# Side-chain preferences of a minibinder against a SPOR domain-containing protein

The surface that the binder covers on its target, a SPOR domain-containing protein from Spirochaetota, is largely helical, with aromatic and aliphatic side chains lying between polar and charged patches. The binder is a 68-residue miniprotein of three helices. All structures and changes in binding described here are computational predictions, not experimental observations.

Target sequence: MKKLVLFLLTLLMLTPLYAGKKKESYSIPDALTQEIKAWPKDQLEYLASVYLELGKQFYTLASEKKKGSEKYQKDSKACFFYAIQVYPIGPSALEAKKILKENWEIIIP

Starting binder sequence: SEEEEEDDEIRRFMMELTEELARAMIAERRSKGSPSAPLDFDAIQERVIRENPKKYRKIQRFFREQQQ

Predicted structure:
Amino acid sequence: MKKLVLFLLTLLMLTPLYAGKKKESYSIPDALTQEIKAWPKDQLEYLASVYLELGKQFYTLASEKKKGSEKYQKDSKACFFYAIQVYPIGPSALEAKKILKENWEIIIP
Amino acid sequence: SEEEEEDDEIRRFMMELTEELARAMIAERRSKGSPSAPLDFDAIQERVIRENPKKYRKIQRFFREQQQ
Repeated sequence: MKKLVLFLLTLLMLTPLYAGKKKESYSIPDALTQEIKAWPKDQLEYLASVYLELGKQFYTLASEKKKGSEKYQKDSKACFFYAIQVYPIGPSALEAKKILKENWEIIIP
Repeated sequence: SEEEEEDDEIRRFMMELTEELARAMIAERRSKGSPSAPLDFDAIQERVIRENPKKYRKIQRFFREQQQ
């Protein structure tokens, strides 16, 4: 239960100024990409797992909304892409790929 | 609408706290001086929560209301 609350807090990977862009970019910021290149596997997997859980939270919120579901769906997809980009071979990325495929027919090789 | 504004705010706060978490991980790695030094993820998370109490409380309240 304590981790559930902490889990709900795990979300700041969009680069700051850029929330206003309407393009379909699901890429983590270039600055973060450079920083994480040297990270050990456990740190990469941790961050990827944070994005996976965030994506699931947005997914649940999207399914519970009568209005505004589309914004939560976009955020959910973006987070799953982020999990994959952070650590593509880890268990969180594999689950994110499965979710994207099953729910939106999005295939990430 | 007020509901739409609350949703936008919650989405923003959730995204912002994750960025703070990633930045805290970067800062912790740099302070340790060894690229292989382990990180205490629970401690880093607790620090981010402690440093962002208003965002954290709003998110908690939002999800608590979803459960009720």

Each variant is made by mutating the incumbent, the best binder so far, which at first is the starting design.

1. Mutating Leu39 to Phe is predicted to be a strongly affinity-reducing change. Both side chains at this binder loop position rest against target Gln43, but the pose shifts with phenylalanine, suggesting that the larger, rigid ring is hard to accommodate. The starting design remains the incumbent.

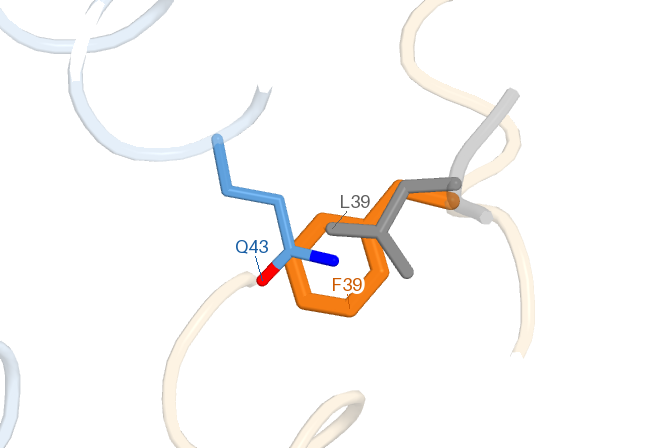
Leu39 to Phe beside target Gln43, with the old side chain in gray, the new one in orange and target residues in blue, as in all close-ups. Each close-up shows one of several predicted models, with close polar atoms joined by dashes; only those that persist from model to model count as bonds in the text.

2. After mutation of Thr18 to Val, the binder is expected to hold the target more tightly than the incumbent does. In the first helix, threonine hydrogen-bonds to the backbone of target Thr10 and Leu12 and contacts target Leu11, Leu12 and Tyr51. Valine instead settles against target Val50, Tyr51 and Leu54, a hydrophobic patch that plausibly prefers a methyl group to a hydroxyl. This variant becomes the incumbent.

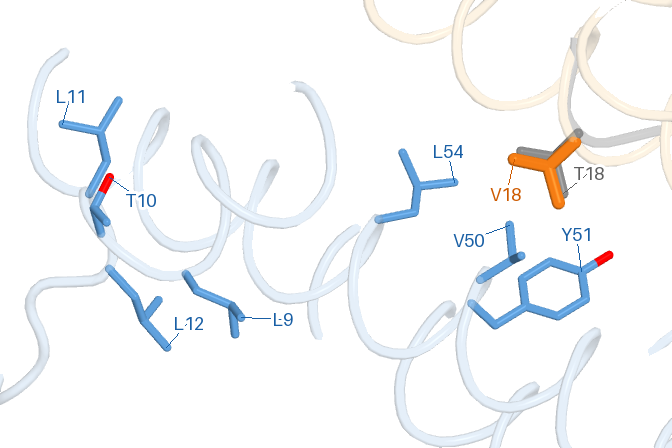
Thr18 to Val, with target Thr10, Leu12, Val50, Tyr51 and Leu54.

3. Compared with the incumbent, the binder carrying Met15 to Val and Phe62 to Leu shows a large loss of predicted affinity. Methionine reaches from the first helix to target Phe58, Cys79 and Tyr82, of which valine retains only Phe58. Binder position 62, in the third helix, still meets target Leu61, and the pose shifts. Lost reach is a likely cause, although neither mutation is tested alone. Both are discarded.

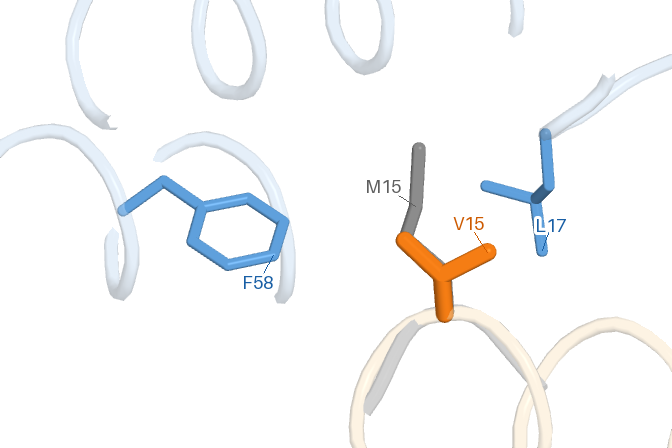
Met15 to Val near target Leu17 and Phe58, with the old binder superimposed on the new pose.

4. As a variant of the incumbent, Gln45 to Lys is modelled as a stronger binder. Glutamine in the second helix hydrogen-bonds to target Tyr46, whereas lysine only grazes that residue, so the contacts do not explain the gain. The mutation is carried forward.

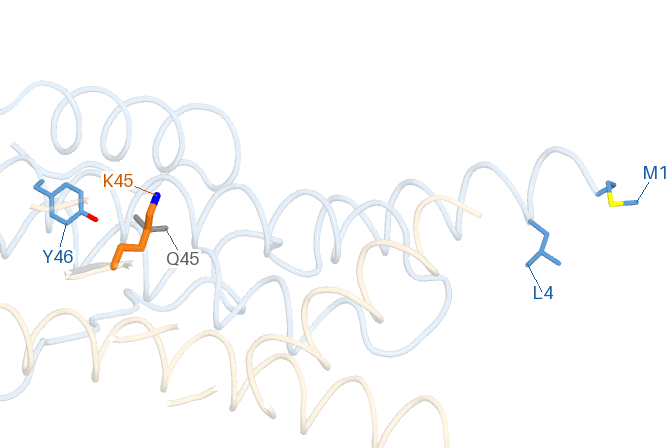
Gln45 to Lys, with target Met1, Leu4 and Tyr46.

5. Following Ile26 to Ala and Glu65 to Lys, the design is predicted to bind about as strongly as before. Isoleucine in the first helix lies against target Glu35 and Trp39, which alanine merely brushes, while binder position 65 makes no lasting contact in either form. The pose shifts, and binder Val18, Leu21 and Arg29 part from target Leu54, Tyr46 and Trp39, respectively. A new backbone hydrogen bond from binder Met25 to target Gln43, and contact between binder Arg29 and target Pro40, may compensate. Neither mutation is kept.

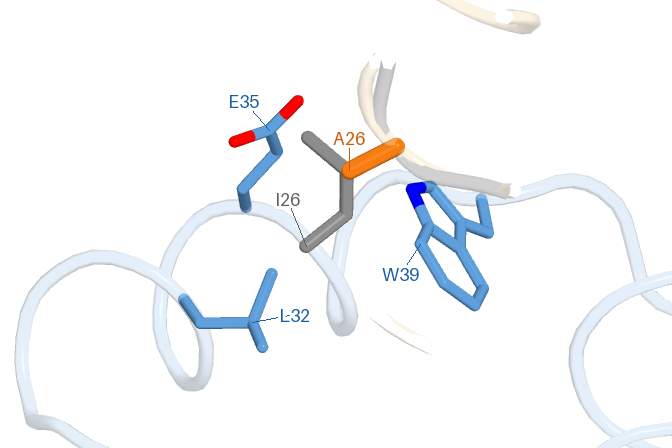
Ile26 to Ala near target Leu32, Glu35 and Trp39, with the old binder superimposed on the new pose.

6. The computed effect of Phe13 to Gln on binding is strongly negative. Neither residue at this first-helix position steadily touches the target, yet the pose shifts. Direct contacts offer no explanation, though the ring may support the binder's own fold. The incumbent stands.

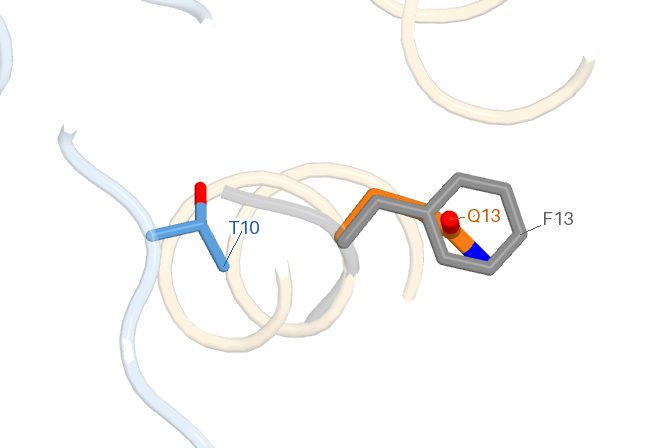
Phe13 to Gln, with target Thr10.

7. Together, Asp8 to Glu and Leu21 to Met are predicted to be a strongly affinity-reducing change. Both lie in the first helix. The aspartate's salt bridge with target Lys71 dwindles to a glancing contact, and methionine keeps the leucine's contact with target Tyr46 but loses target Val50. Preserving charge and hydrophobicity is apparently insufficient, although the two effects cannot be separated. The pair is dropped.

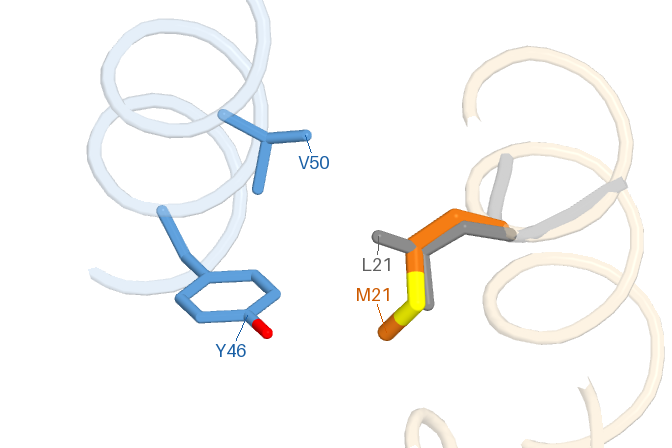
Leu21 to Met, with target Tyr46 and Val50.

8. After Arg29 to Ser and Phe62 to His, the binder is expected to hold the target more loosely than the incumbent does. Arginine in the first helix leans on target Trp39 and hydrogen-bonds to target Gln43, whereas the short serine scarcely reaches the latter. The more polar histidine only skims target Leu61, on which phenylalanine rests. As the pose shifts, binder Met14 gains target Leu61, but binder Leu21 leaves target Tyr46 and the backbone of binder Ala37 loses its hydrogen bond to target Gln43. Either mutation could be responsible, and neither is retained.

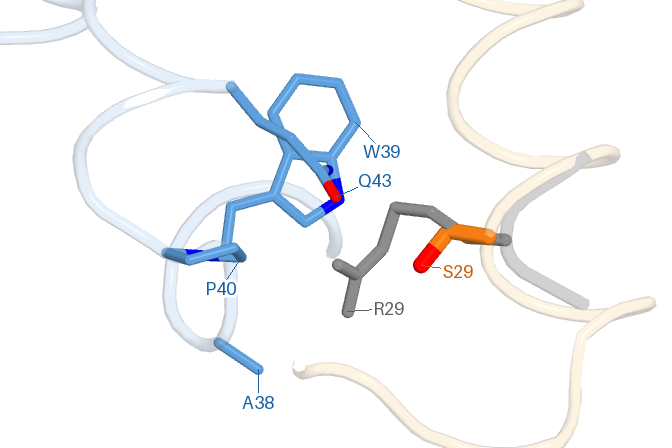
Arg29 to Ser, with target Ala38, Trp39, Pro40 and Gln43.

9. Relative to the incumbent, the binder carrying Arg57 to Glu shows essentially no change in predicted affinity. This third-helix position has no stable target contact with either residue, which probably explains why charge reversal is tolerated. The incumbent is unchanged.

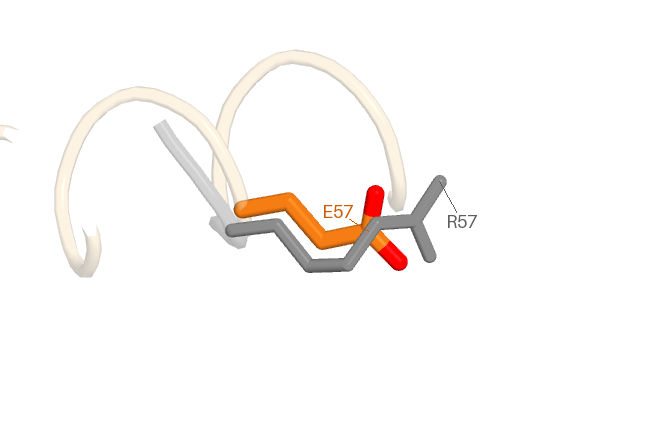
Arg57 to Glu, with no target residue close enough to be drawn.

10. The variant combining Ile59 to Val and Phe63 to Leu is modelled as a stronger binder than the incumbent. In the third helix, position 59 forms no persistent target contact before or after, and leucine preserves the phenylalanine's contact with target Leu61. Binder Met14 and Gln66 now also meet that target residue. The smaller side chains may let their neighbours close around it, but neither mutation can be credited alone. Both enter the incumbent.

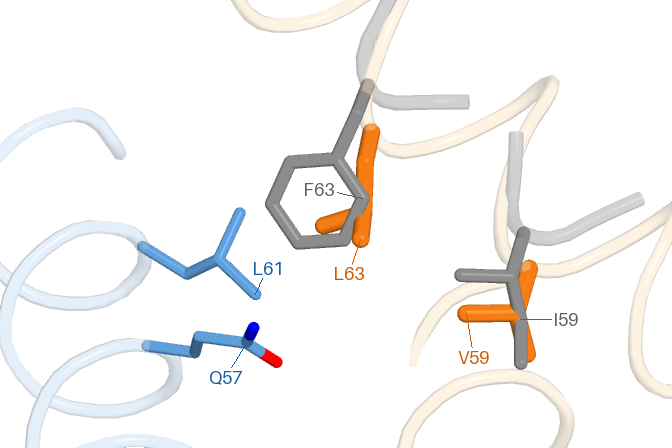
Phe63 to Leu and Ile59 to Val, with target Gln57 and Leu61.

11. Following Glu2 to Pro, the design is predicted to bind about as strongly as before. Neither residue engages the target steadily, and proline is generally tolerated at the start of a helix, where its missing amide hydrogen costs little. The mutation is not adopted.

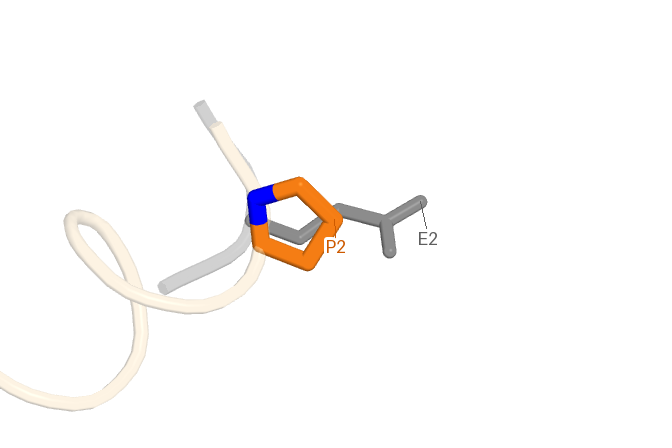
Glu2 to Pro, with no target residue near enough to show.

12. The computed effect of Met25 to Trp on binding is strongly negative. Methionine in the first helix nestles among target Trp39, Gln43 and Tyr46. The variant cannot be placed reliably on the target, so its contacts are unknown, but the indole may be too bulky for a space that a flexible chain fills. Methionine stays.

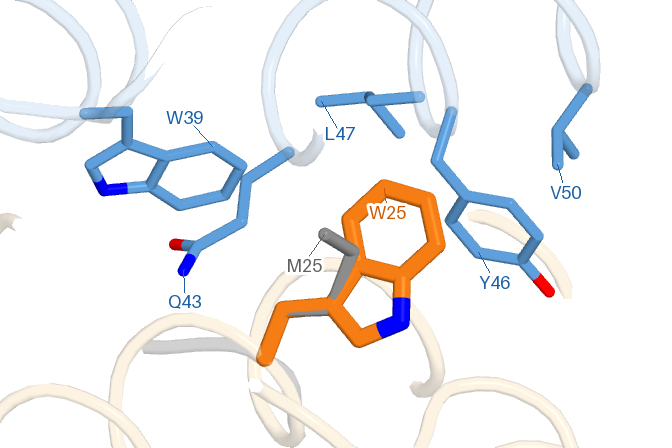
Met25 to Trp, with the variant superimposed on the earlier design's pose near target Trp39, Gln43, Tyr46, Leu47 and Val50.

13. Mutating Asp7 to Asn is predicted to be a roughly affinity-neutral change. This first-helix position keeps its hydrogen bond and packing with target Tyr72 but gives up its salt bridge with target Lys65. Binder Glu4 also loses its salt bridge with target Lys71, while binder Gln66 gains a hydrogen bond to target Lys65, perhaps offsetting the losses. The incumbent keeps aspartate.

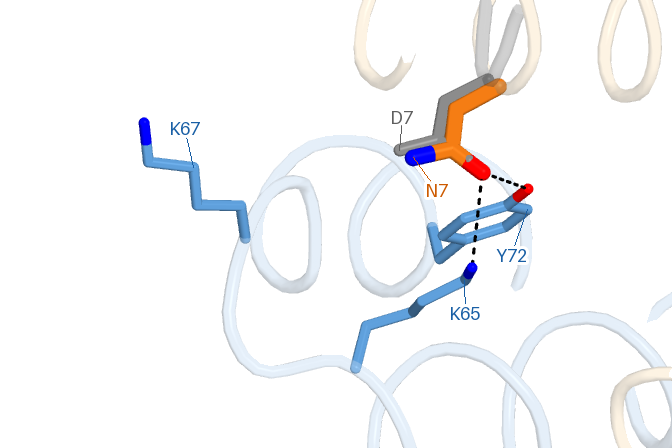
Asp7 to Asn, with target Lys65, Lys67 and Tyr72.

14. After Leu39 to Phe, now made in the current background, the binder is expected to hold the target more loosely than the incumbent does. The loop residue again contacts target Gln43 in both forms, and binder Met25 gains target Leu47. These contacts do not explain the loss, but its recurrence suggests that the ring suits this loop poorly. Leucine is retained.

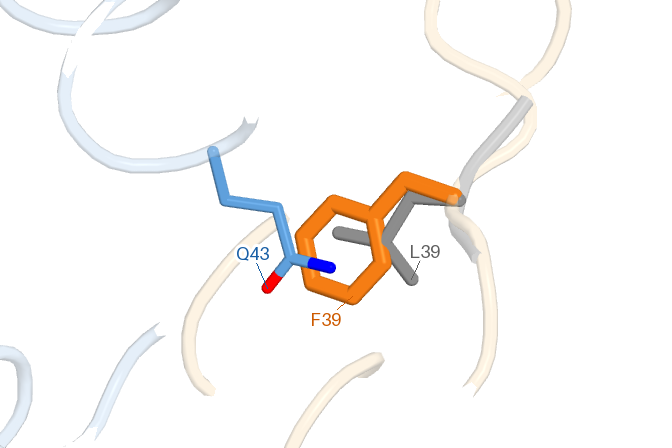
Leu39 to Phe, with target Gln43.

15. Compared with the incumbent, the binder carrying Arg11 to His shows a large loss of predicted affinity. Both residues, in the first helix, contact target Phe58, Lys71 and Tyr72, but the arginine's salt bridge with target Asp75 becomes a hydrogen bond. Binder Glu4 and Phe41 also disengage from target Lys71 and Asp42, respectively. The long, charged side chain appears worth any repulsion from the nearby target Lys71, and it is kept.

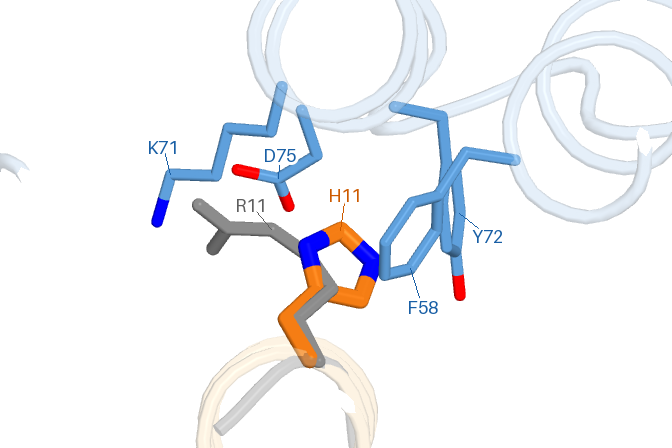
Arg11 to His, with target Phe58, Lys71, Tyr72 and Asp75.

16. As a variant of the incumbent, Arg30 to Tyr is modelled as an about equally effective binder. At this position late in the first helix, a salt bridge with target Glu35 gives way to a hydrogen bond, which seems an adequate substitute. The mutation is not carried forward.

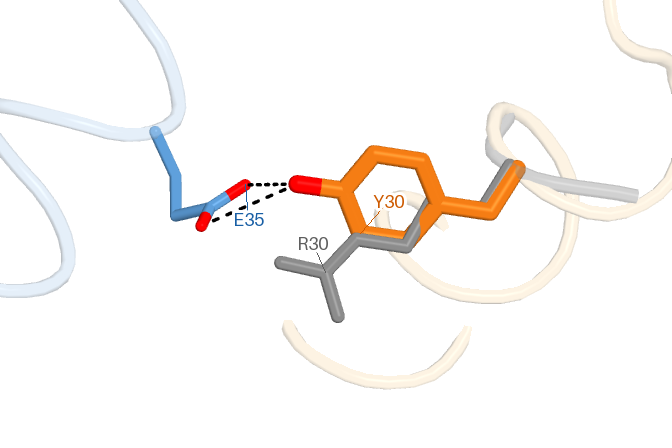
Arg30 to Tyr, with target Glu35.

The best design overall carries Thr18 to Val, Gln45 to Lys, Ile59 to Val and Phe63 to Leu. It is predicted to bind far better than the starting design, and its interface is modelled with confidence.

Final binder sequence: SEEEEEDDEIRRFMMELVEELARAMIAERRSKGSPSAPLDFDAIKERVIRENPKKYRKVQRFLREQQQ

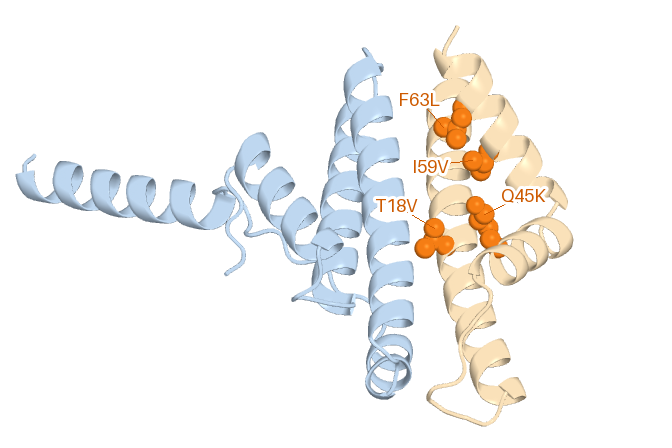
The whole final complex, with the target in pale blue, the binder in pale orange and side chains that differ from the start as orange spheres.

The predictions favor a binder whose first helix lays a hydrophobic stripe along the target. Binder Val18 suits target Val50, Tyr51 and Leu54, and the flexible binder Met25 fits beside target Trp39 and Tyr46. Binder Met14, Met15 and Leu21 extend the stripe, although the first is never varied and the others only in pairs. On either side, long basic side chains are favored: binder Arg11 pairs with target Asp75 and, on less direct evidence, binder Arg29 serves target Gln43. Around target Leu61, the preferred binder has Phe62 and Leu63, the latter accompanied by Val59. Lysine is favored over glutamine at binder position 45, for reasons the contacts leave open.

The predictions tolerate neutral hydrogen-bonding residues at binder positions 7 and 30. In the binder they disfavor bulky rings at 25 and 39, histidine at 11, and glutamine in place of Phe13, even though that residue makes no steady contact with the target.